Substitutions in a minibinder against an archaeal ribosomal-protein-alanine N-acetyltransferase

The target was ribosomal-protein-alanine N-acetyltransferase from a Thermoprotei archaeon.

Target sequence: MLKKATVEVRLKDGSLIRIRNVKLEDLEQVYDIERASFKDPYPPDLLRTLALFHNDTFLVAVYGDKVVGYVIGAIRWDVIGHILNIAVHPDYRRRGIGSILMKEIMKRLKEKGARIYRLEVRVSNTPAQHLYERLGFRKAYVIKGYYNDGEDCYVMLKEEDEKT

Starting binder, 77 residues: MTDKEIKKIVEKGLELFEQYAKGKDFTKDVFNEIISQILDLFVLAEKMEDKEEREKFLKKLKEAEENLKKNSKVVIV

The predicted pose of the binder on its target:
Amino acid sequence: MLKKATVEVRLKDGSLIRIRNVKLEDLEQVYDIERASFKDPYPPDLLRTLALFHNDTFLVAVYGDKVVGYVIGAIRWDVIGHILNIAVHPDYRRRGIGSILMKEIMKRLKEKGARIYRLEVRVSNTPAQHLYERLGFRKAYVIKGYYNDGEDCYVMLKEEDEKT
Amino acid sequence: MTDKEIKKIVEKGLELFEQYAKGKDFTKDVFNEIISQILDLFVLAEKMEDKEEREKFLKKLKEAEENLKKNSKVVIV
């Protein structure tokens, strides 16, 4: 089991953000962000299960003691890095934290064997779609009625660059 | 990925989906997860270089998806 060191990133405003594996004590703050971010939030028991069984790919962004964002991924079929969830605290958005979280989760998924990254995003969530496109994701499919309220999703893909 | 690697993964997935199709009831979330797994295999199969093998596996994956939808009930709470 590979444990990653804390990654430190300085934002343009000088704030020092640390990216690290989730701890159980983070989950109250994670759930608060989850509730503020999604129409169908993951319930606390699911977040706890993911933190225990997918710790390697459940990352938090912290500013001091405050959780300001998180990202959850998993490996599917040995080679698909599936990004299940990502959110940034409402008061910390548009400062690059989402991009930082995405880059770090893809690095962690690559270390676990990912060659292709996949995510789903609401067709109405244009800001997230633009973030993913800037990171090299492309819209590949539409799944009709994917979400509980009947909204469609885009399935977006990014292929891992091969080392030479 | 080589075609050999892709084929091995897709064949394993097809066997798994055949078992799922044996009349199991799923919540919407579980059903969507299984469909997501089939989509992952579509992504891999599309990358096969051999056109004949690619078309063969894409067809099998489509049949598996349709069979799962036909033989499974989505239980809505």

However plausible they appear, all structures and binding effects described here were computed, not measured.

Round 1 tried Q37->I, and the variant was predicted to bind far less tightly than the starting design, which served as the baseline. Q37, on the binder's second helix, had rested against target W77 and shared a backbone hydrogen bond with it. Isoleucine left no reliable model of the complex, perhaps because a branched, nonpolar side chain fits poorly here.

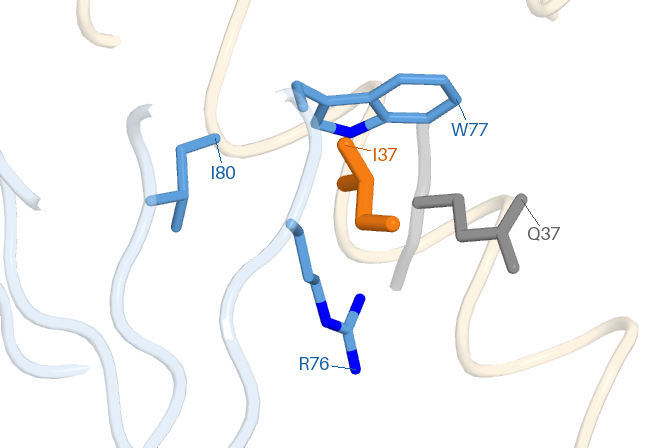
Q37->I beside target R76, W77 and I80, with the old side chain gray, the new one orange and target residues blue. Throughout, dashed lines are the polar contacts of just the one model drawn; the description keeps to bonds found in a majority of the models.

Round 2 tested E33->D, and the computed verdict was a roughly equivalent binder. The shorter acid kept the salt bridge to target R76, suggesting that either length could supply the charge. Binder N32 lost its hydrogen bond to the backbone of target Y146, and binder L39 its contact with target I143, at no evident cost.

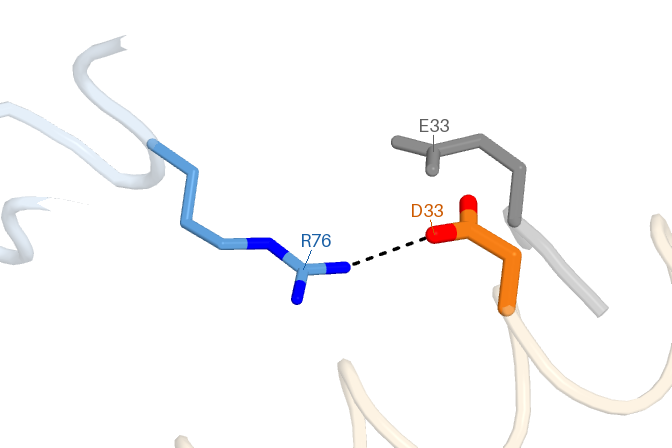
E33->D beside target R76.

With D40->F in round 3, the predicted grip on the target was looser than before. Binder D40 had sat against target W77, I80 and R118, forming a salt bridge with the arginine. The variant could not be placed with confidence. A bulky ring with no polar group was probably a poor partner for R118.

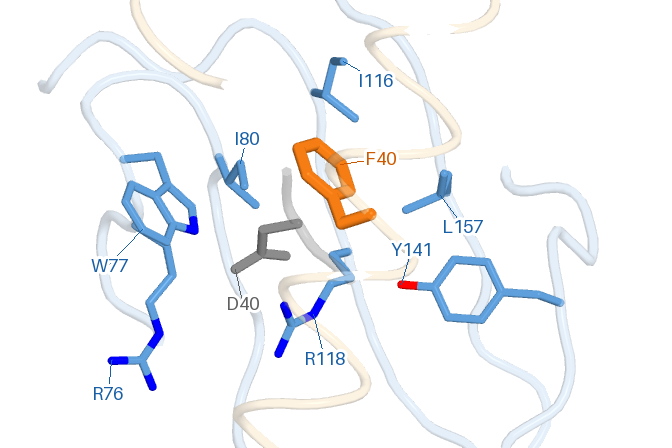
D40->F among target R76, W77, I80, I116, R118, Y141 and L157.

Round 4 brought F17->I and left predicted binding essentially unaffected. F17, on the binder's first helix, had touched target W77. Isoleucine made no lasting contact, but neighboring binder L16 moved against the tryptophan, which may have compensated. The hydrogen bond from binder N32 again disappeared.

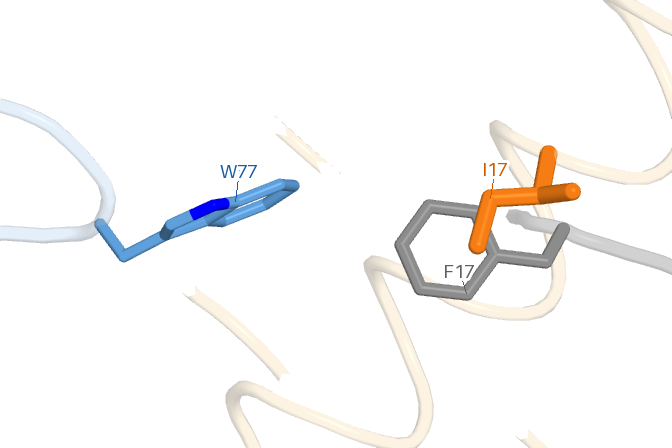
F17->I beside target W77.

The E5->F + E33->R variant of round 5 was expected to bind less tightly than the baseline. Binder E5 and E33 had formed salt bridges with target R115 and R76, respectively, and no dependable binding arrangement emerged without them. Removing both acids and putting a positive charge near R76 plausibly hurt, though the two effects could not be separated.

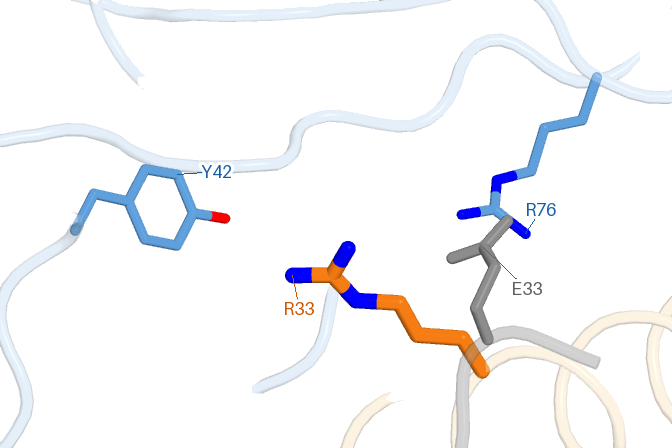
E33->R beside target Y42 and R76.

For D40->A + L41->M in round 6, the prediction was a severely impaired binder. Both binder positions had contacted target W77, and the variant's placement was uncertain. Alanine cannot replace the salt bridge to target R118, and methionine may have fitted the tryptophan less well than leucine. Neither substitution was tested alone.

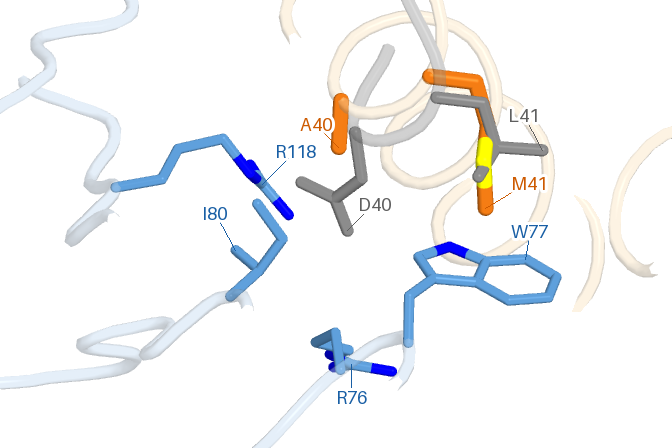
D40->A + L41->M laid onto the earlier design's pose, with target R76, W77, I80 and R118.

After L39->Y in round 7, the modelled grip was hardly tighter or looser. Binder L39 had leaned on target I143, and tyrosine kept that contact while also reaching target Y141. This strand surface apparently had room for a ring but offered little reward for it.

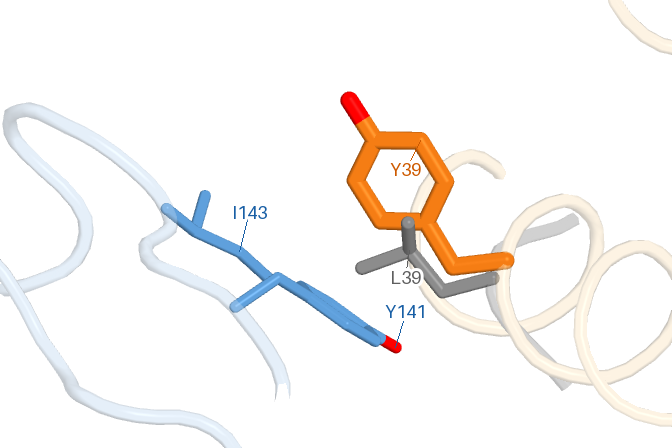
L39->Y beside target Y141 and I143.

Round 8, M1->P, came down to poorer predicted binding. The binder's N-terminal methionine had lain against target V79 and R115, whereas the proline variant had no well-supported position on the target. A short, rigid residue may have been unable to cover the same patch.

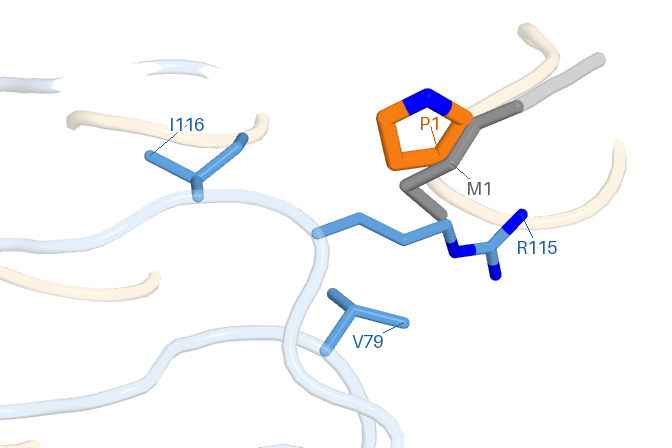
M1->P near target V79, R115 and I116.

In round 9, E5->S + Q37->I was predicted to bind much less tightly than the baseline, and it gave no trustworthy complex. Serine removed the charge that had paired with target R115. However, Q37->I alone had already caused a large drop, so the round said little about binder position 5.

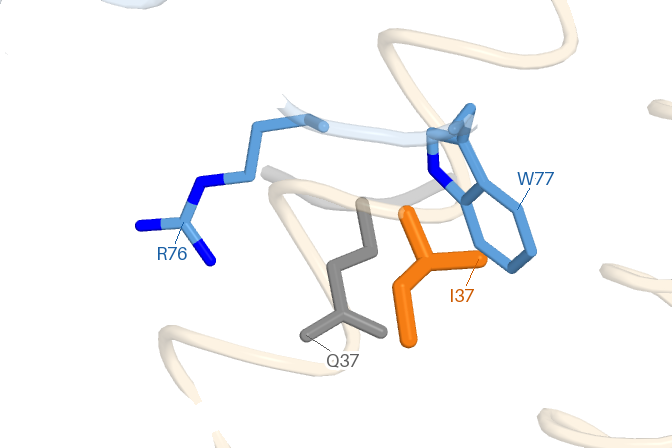
Q37->I laid onto the earlier design's pose, with target R76 and W77.

Round 10 tested V43->W, with a computed verdict of impaired binding. Binder V43 had nestled against target Y141 and L157. Tryptophan kept L157 but traded Y141 for target I116 and E159. Elsewhere, binder S36 and D40 gained polar contacts with target R76, while binder Q37 lost its backbone hydrogen bond to target W77, and the Y146 and I143 contacts also went. The large ring seemed to have shifted the helix.

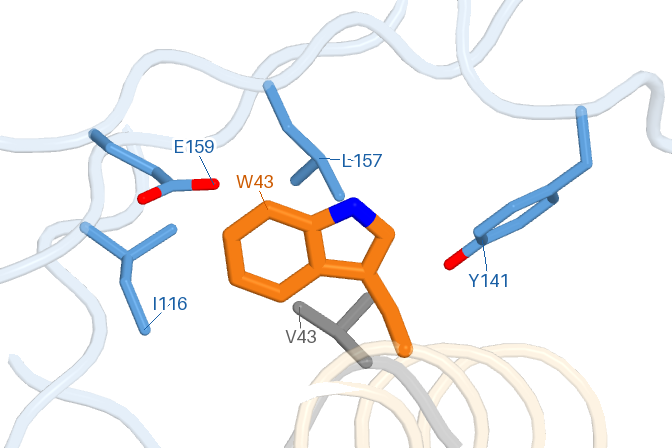
V43->W among target I116, Y141, L157 and E159.

With F17->L + D40->S in round 11, the expected grip stayed about the same. Binder L17 no longer held target W77, and binder L16 again stepped in. Serine gave up the salt bridge and the W77 contact, but still touched target I80 and hydrogen-bonded to target R118. Binder S36 added a backbone hydrogen bond to R118, and binder I9 reached target V79. Set beside the phenylalanine and alanine variants, this suggested that position 40 needed a polar partner for R118, though not necessarily a charged one.

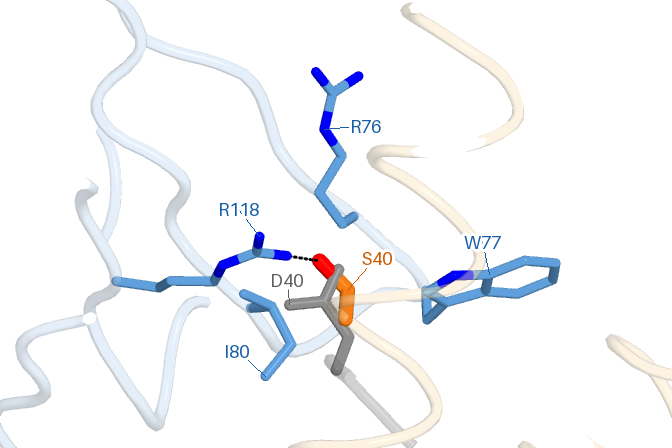
D40->S among target R76, W77, I80 and R118.

Round 12, S36->Q, amounted to no clear change in predicted binding. Glutamine kept the serine's hydrogen bond to target R118 and added one to target Y146, while binder N32 lost its own bond to that tyrosine's backbone. Binder D40 gained a salt bridge to target R76 but lay less closely against R118. These exchanges may simply have cancelled out.

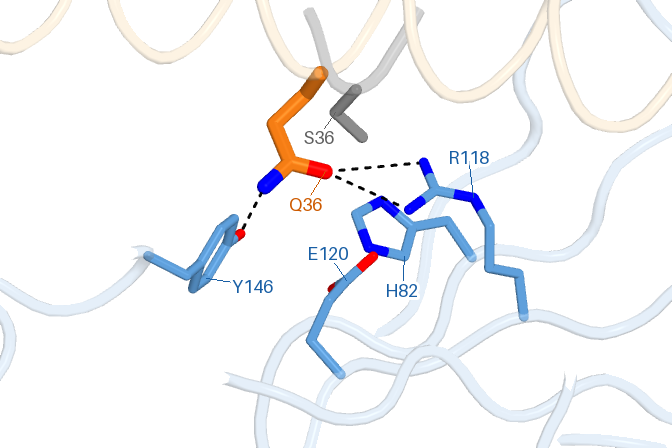
S36->Q among target H82, R118, E120 and Y146.

The K47->R variant of round 13 was predicted to bind more tightly than the baseline. Arginine preserved the lysine's contact with target I116 and its salt bridge to target E159, despite coming near the positive target R138. Binder S36 gained a backbone hydrogen bond to target R118, binder L39 moved from target I143 to R118, and the N32 hydrogen bond was lost. The broader charged group may have seated the helix better. This variant became the baseline.

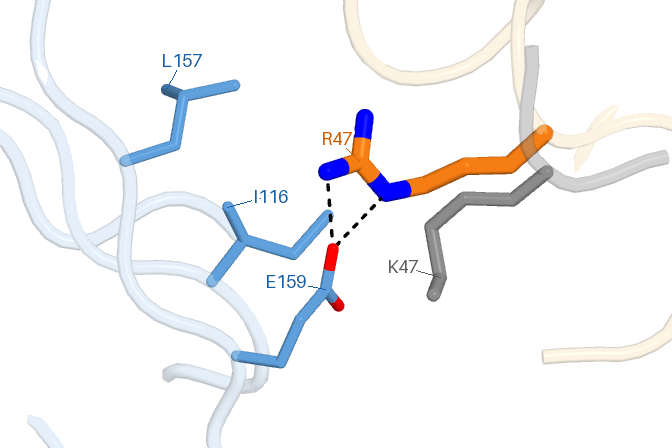
K47->R beside target I116, L157 and E159.

For T27->E + N32->S in round 14, the computed verdict was an improved binder. Position 27 lay on a binder strand and position 32 on the second helix. Neither held a steady target contact in the baseline or the variant, so the contacts did not explain the gain, and neither substitution could be credited alone. Both were carried forward.

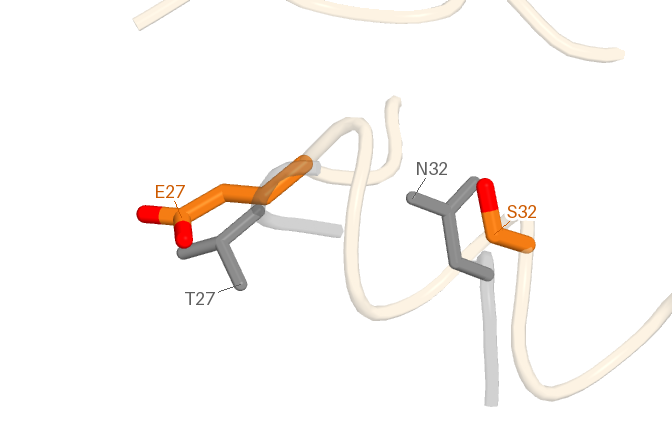
T27->E + N32->S, with no target residue close enough to be drawn.

With Q37->R in round 15, the predicted grip was tighter than before. Arginine retained the contact and backbone hydrogen bond with target W77, lay along target R76 and added a hydrogen bond to target H82. Its long stem and polar tip apparently outweighed the nearby positive charges of target R76 and R118. The gain also came despite the loss of a hydrogen bond and a salt bridge that binder S36 and D40 had by then formed with R76. R37 joined the baseline.

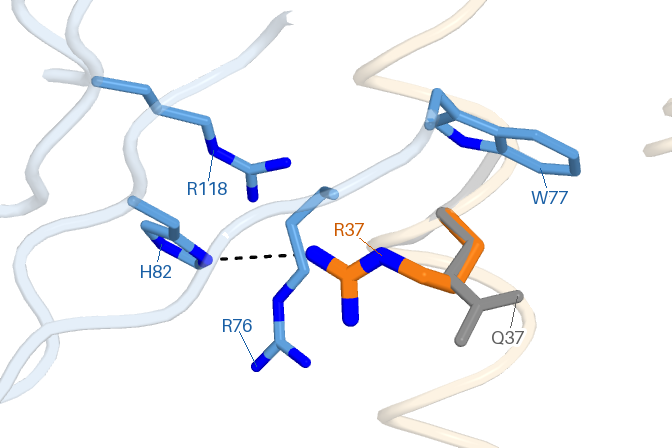
Q37->R among target R76, W77, H82 and R118.

Round 16, T2->S, left modelled binding about where it was. Neither residue engaged the target consistently from the binder's N-terminal loop, so losing a methyl group there probably mattered little. The baseline kept T2.

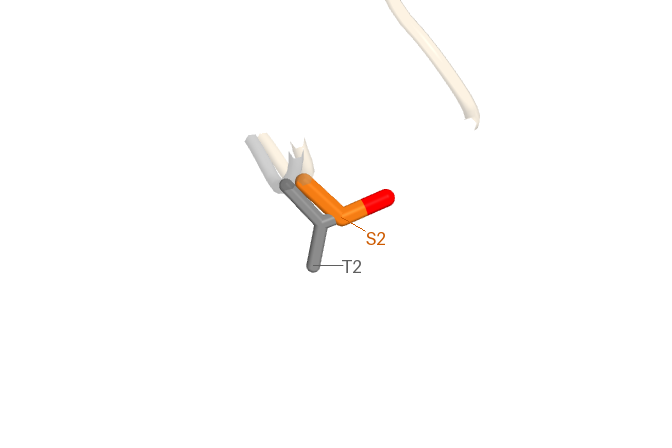
T2->S, with no target residue close enough to be drawn.

In round 17, F17->L + R37->F was predicted to bind far less tightly than the baseline, with no convincing placement on the target. Both binder positions had touched target W77, and phenylalanine could not reproduce the hydrogen bond to target H82. F17->L had been tolerated alongside D40->S on an earlier baseline, so R37->F was the likelier cause, although it was not isolated.

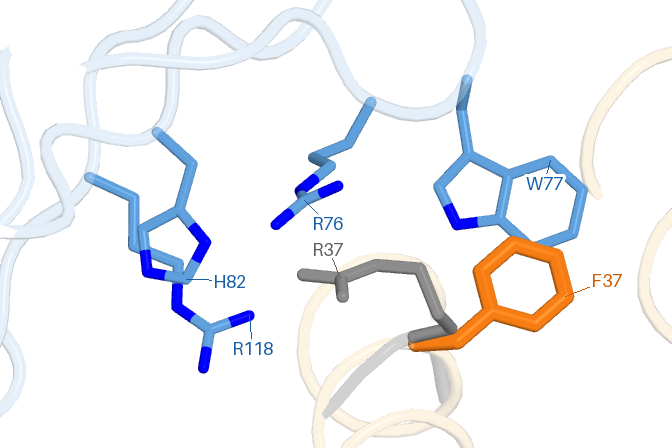
R37->F laid onto the earlier design's pose, with target R76, W77, H82 and R118.

The best design was therefore that of round 15, carrying T27->E + N32->S + Q37->R + K47->R. It was predicted to bind far better than the starting design, with a confidently modelled interface.

Final binder: MTDKEIKKIVEKGLELFEQYAKGKDFEKDVFSEIISRILDLFVLAERMEDKEEREKFLKKLKEAEENLKKNSKVVIV

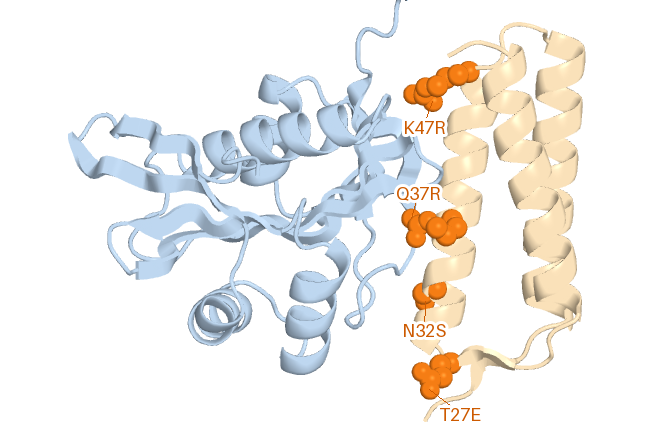
The whole final complex, with the target pale blue, the binder pale orange and side chains that differ from the start as orange spheres.

Overall, the predictions favored a binder whose second helix lay across the target's strands and against loop residue W77. Binder position 37 did best with a long, polar side chain: arginine reached target H82, while every variant with isoleucine or phenylalanine there fared much worse. Position 40 appeared to need a small polar partner for target R118, with aspartate retained and serine tolerated in a paired substitution. Either acid served at position 33 opposite target R76, and arginine outperformed lysine at position 47 opposite target E159.

Hydrophobic contacts completed the modelled interface. Binder I9, F17 and L41 surrounded target W77, binder L44 covered target V79 and I80, and binder V43 met target I116, Y141 and L157. Binder positions 17, 36 and 39 accepted alternatives without clear benefit, and E27 with S32 helped for reasons the contacts did not reveal. The predictions argued against nonpolar residues at binder positions 37 and 40, tryptophan at 43, proline in place of M1, and replacing the acids at 5 and 33 together.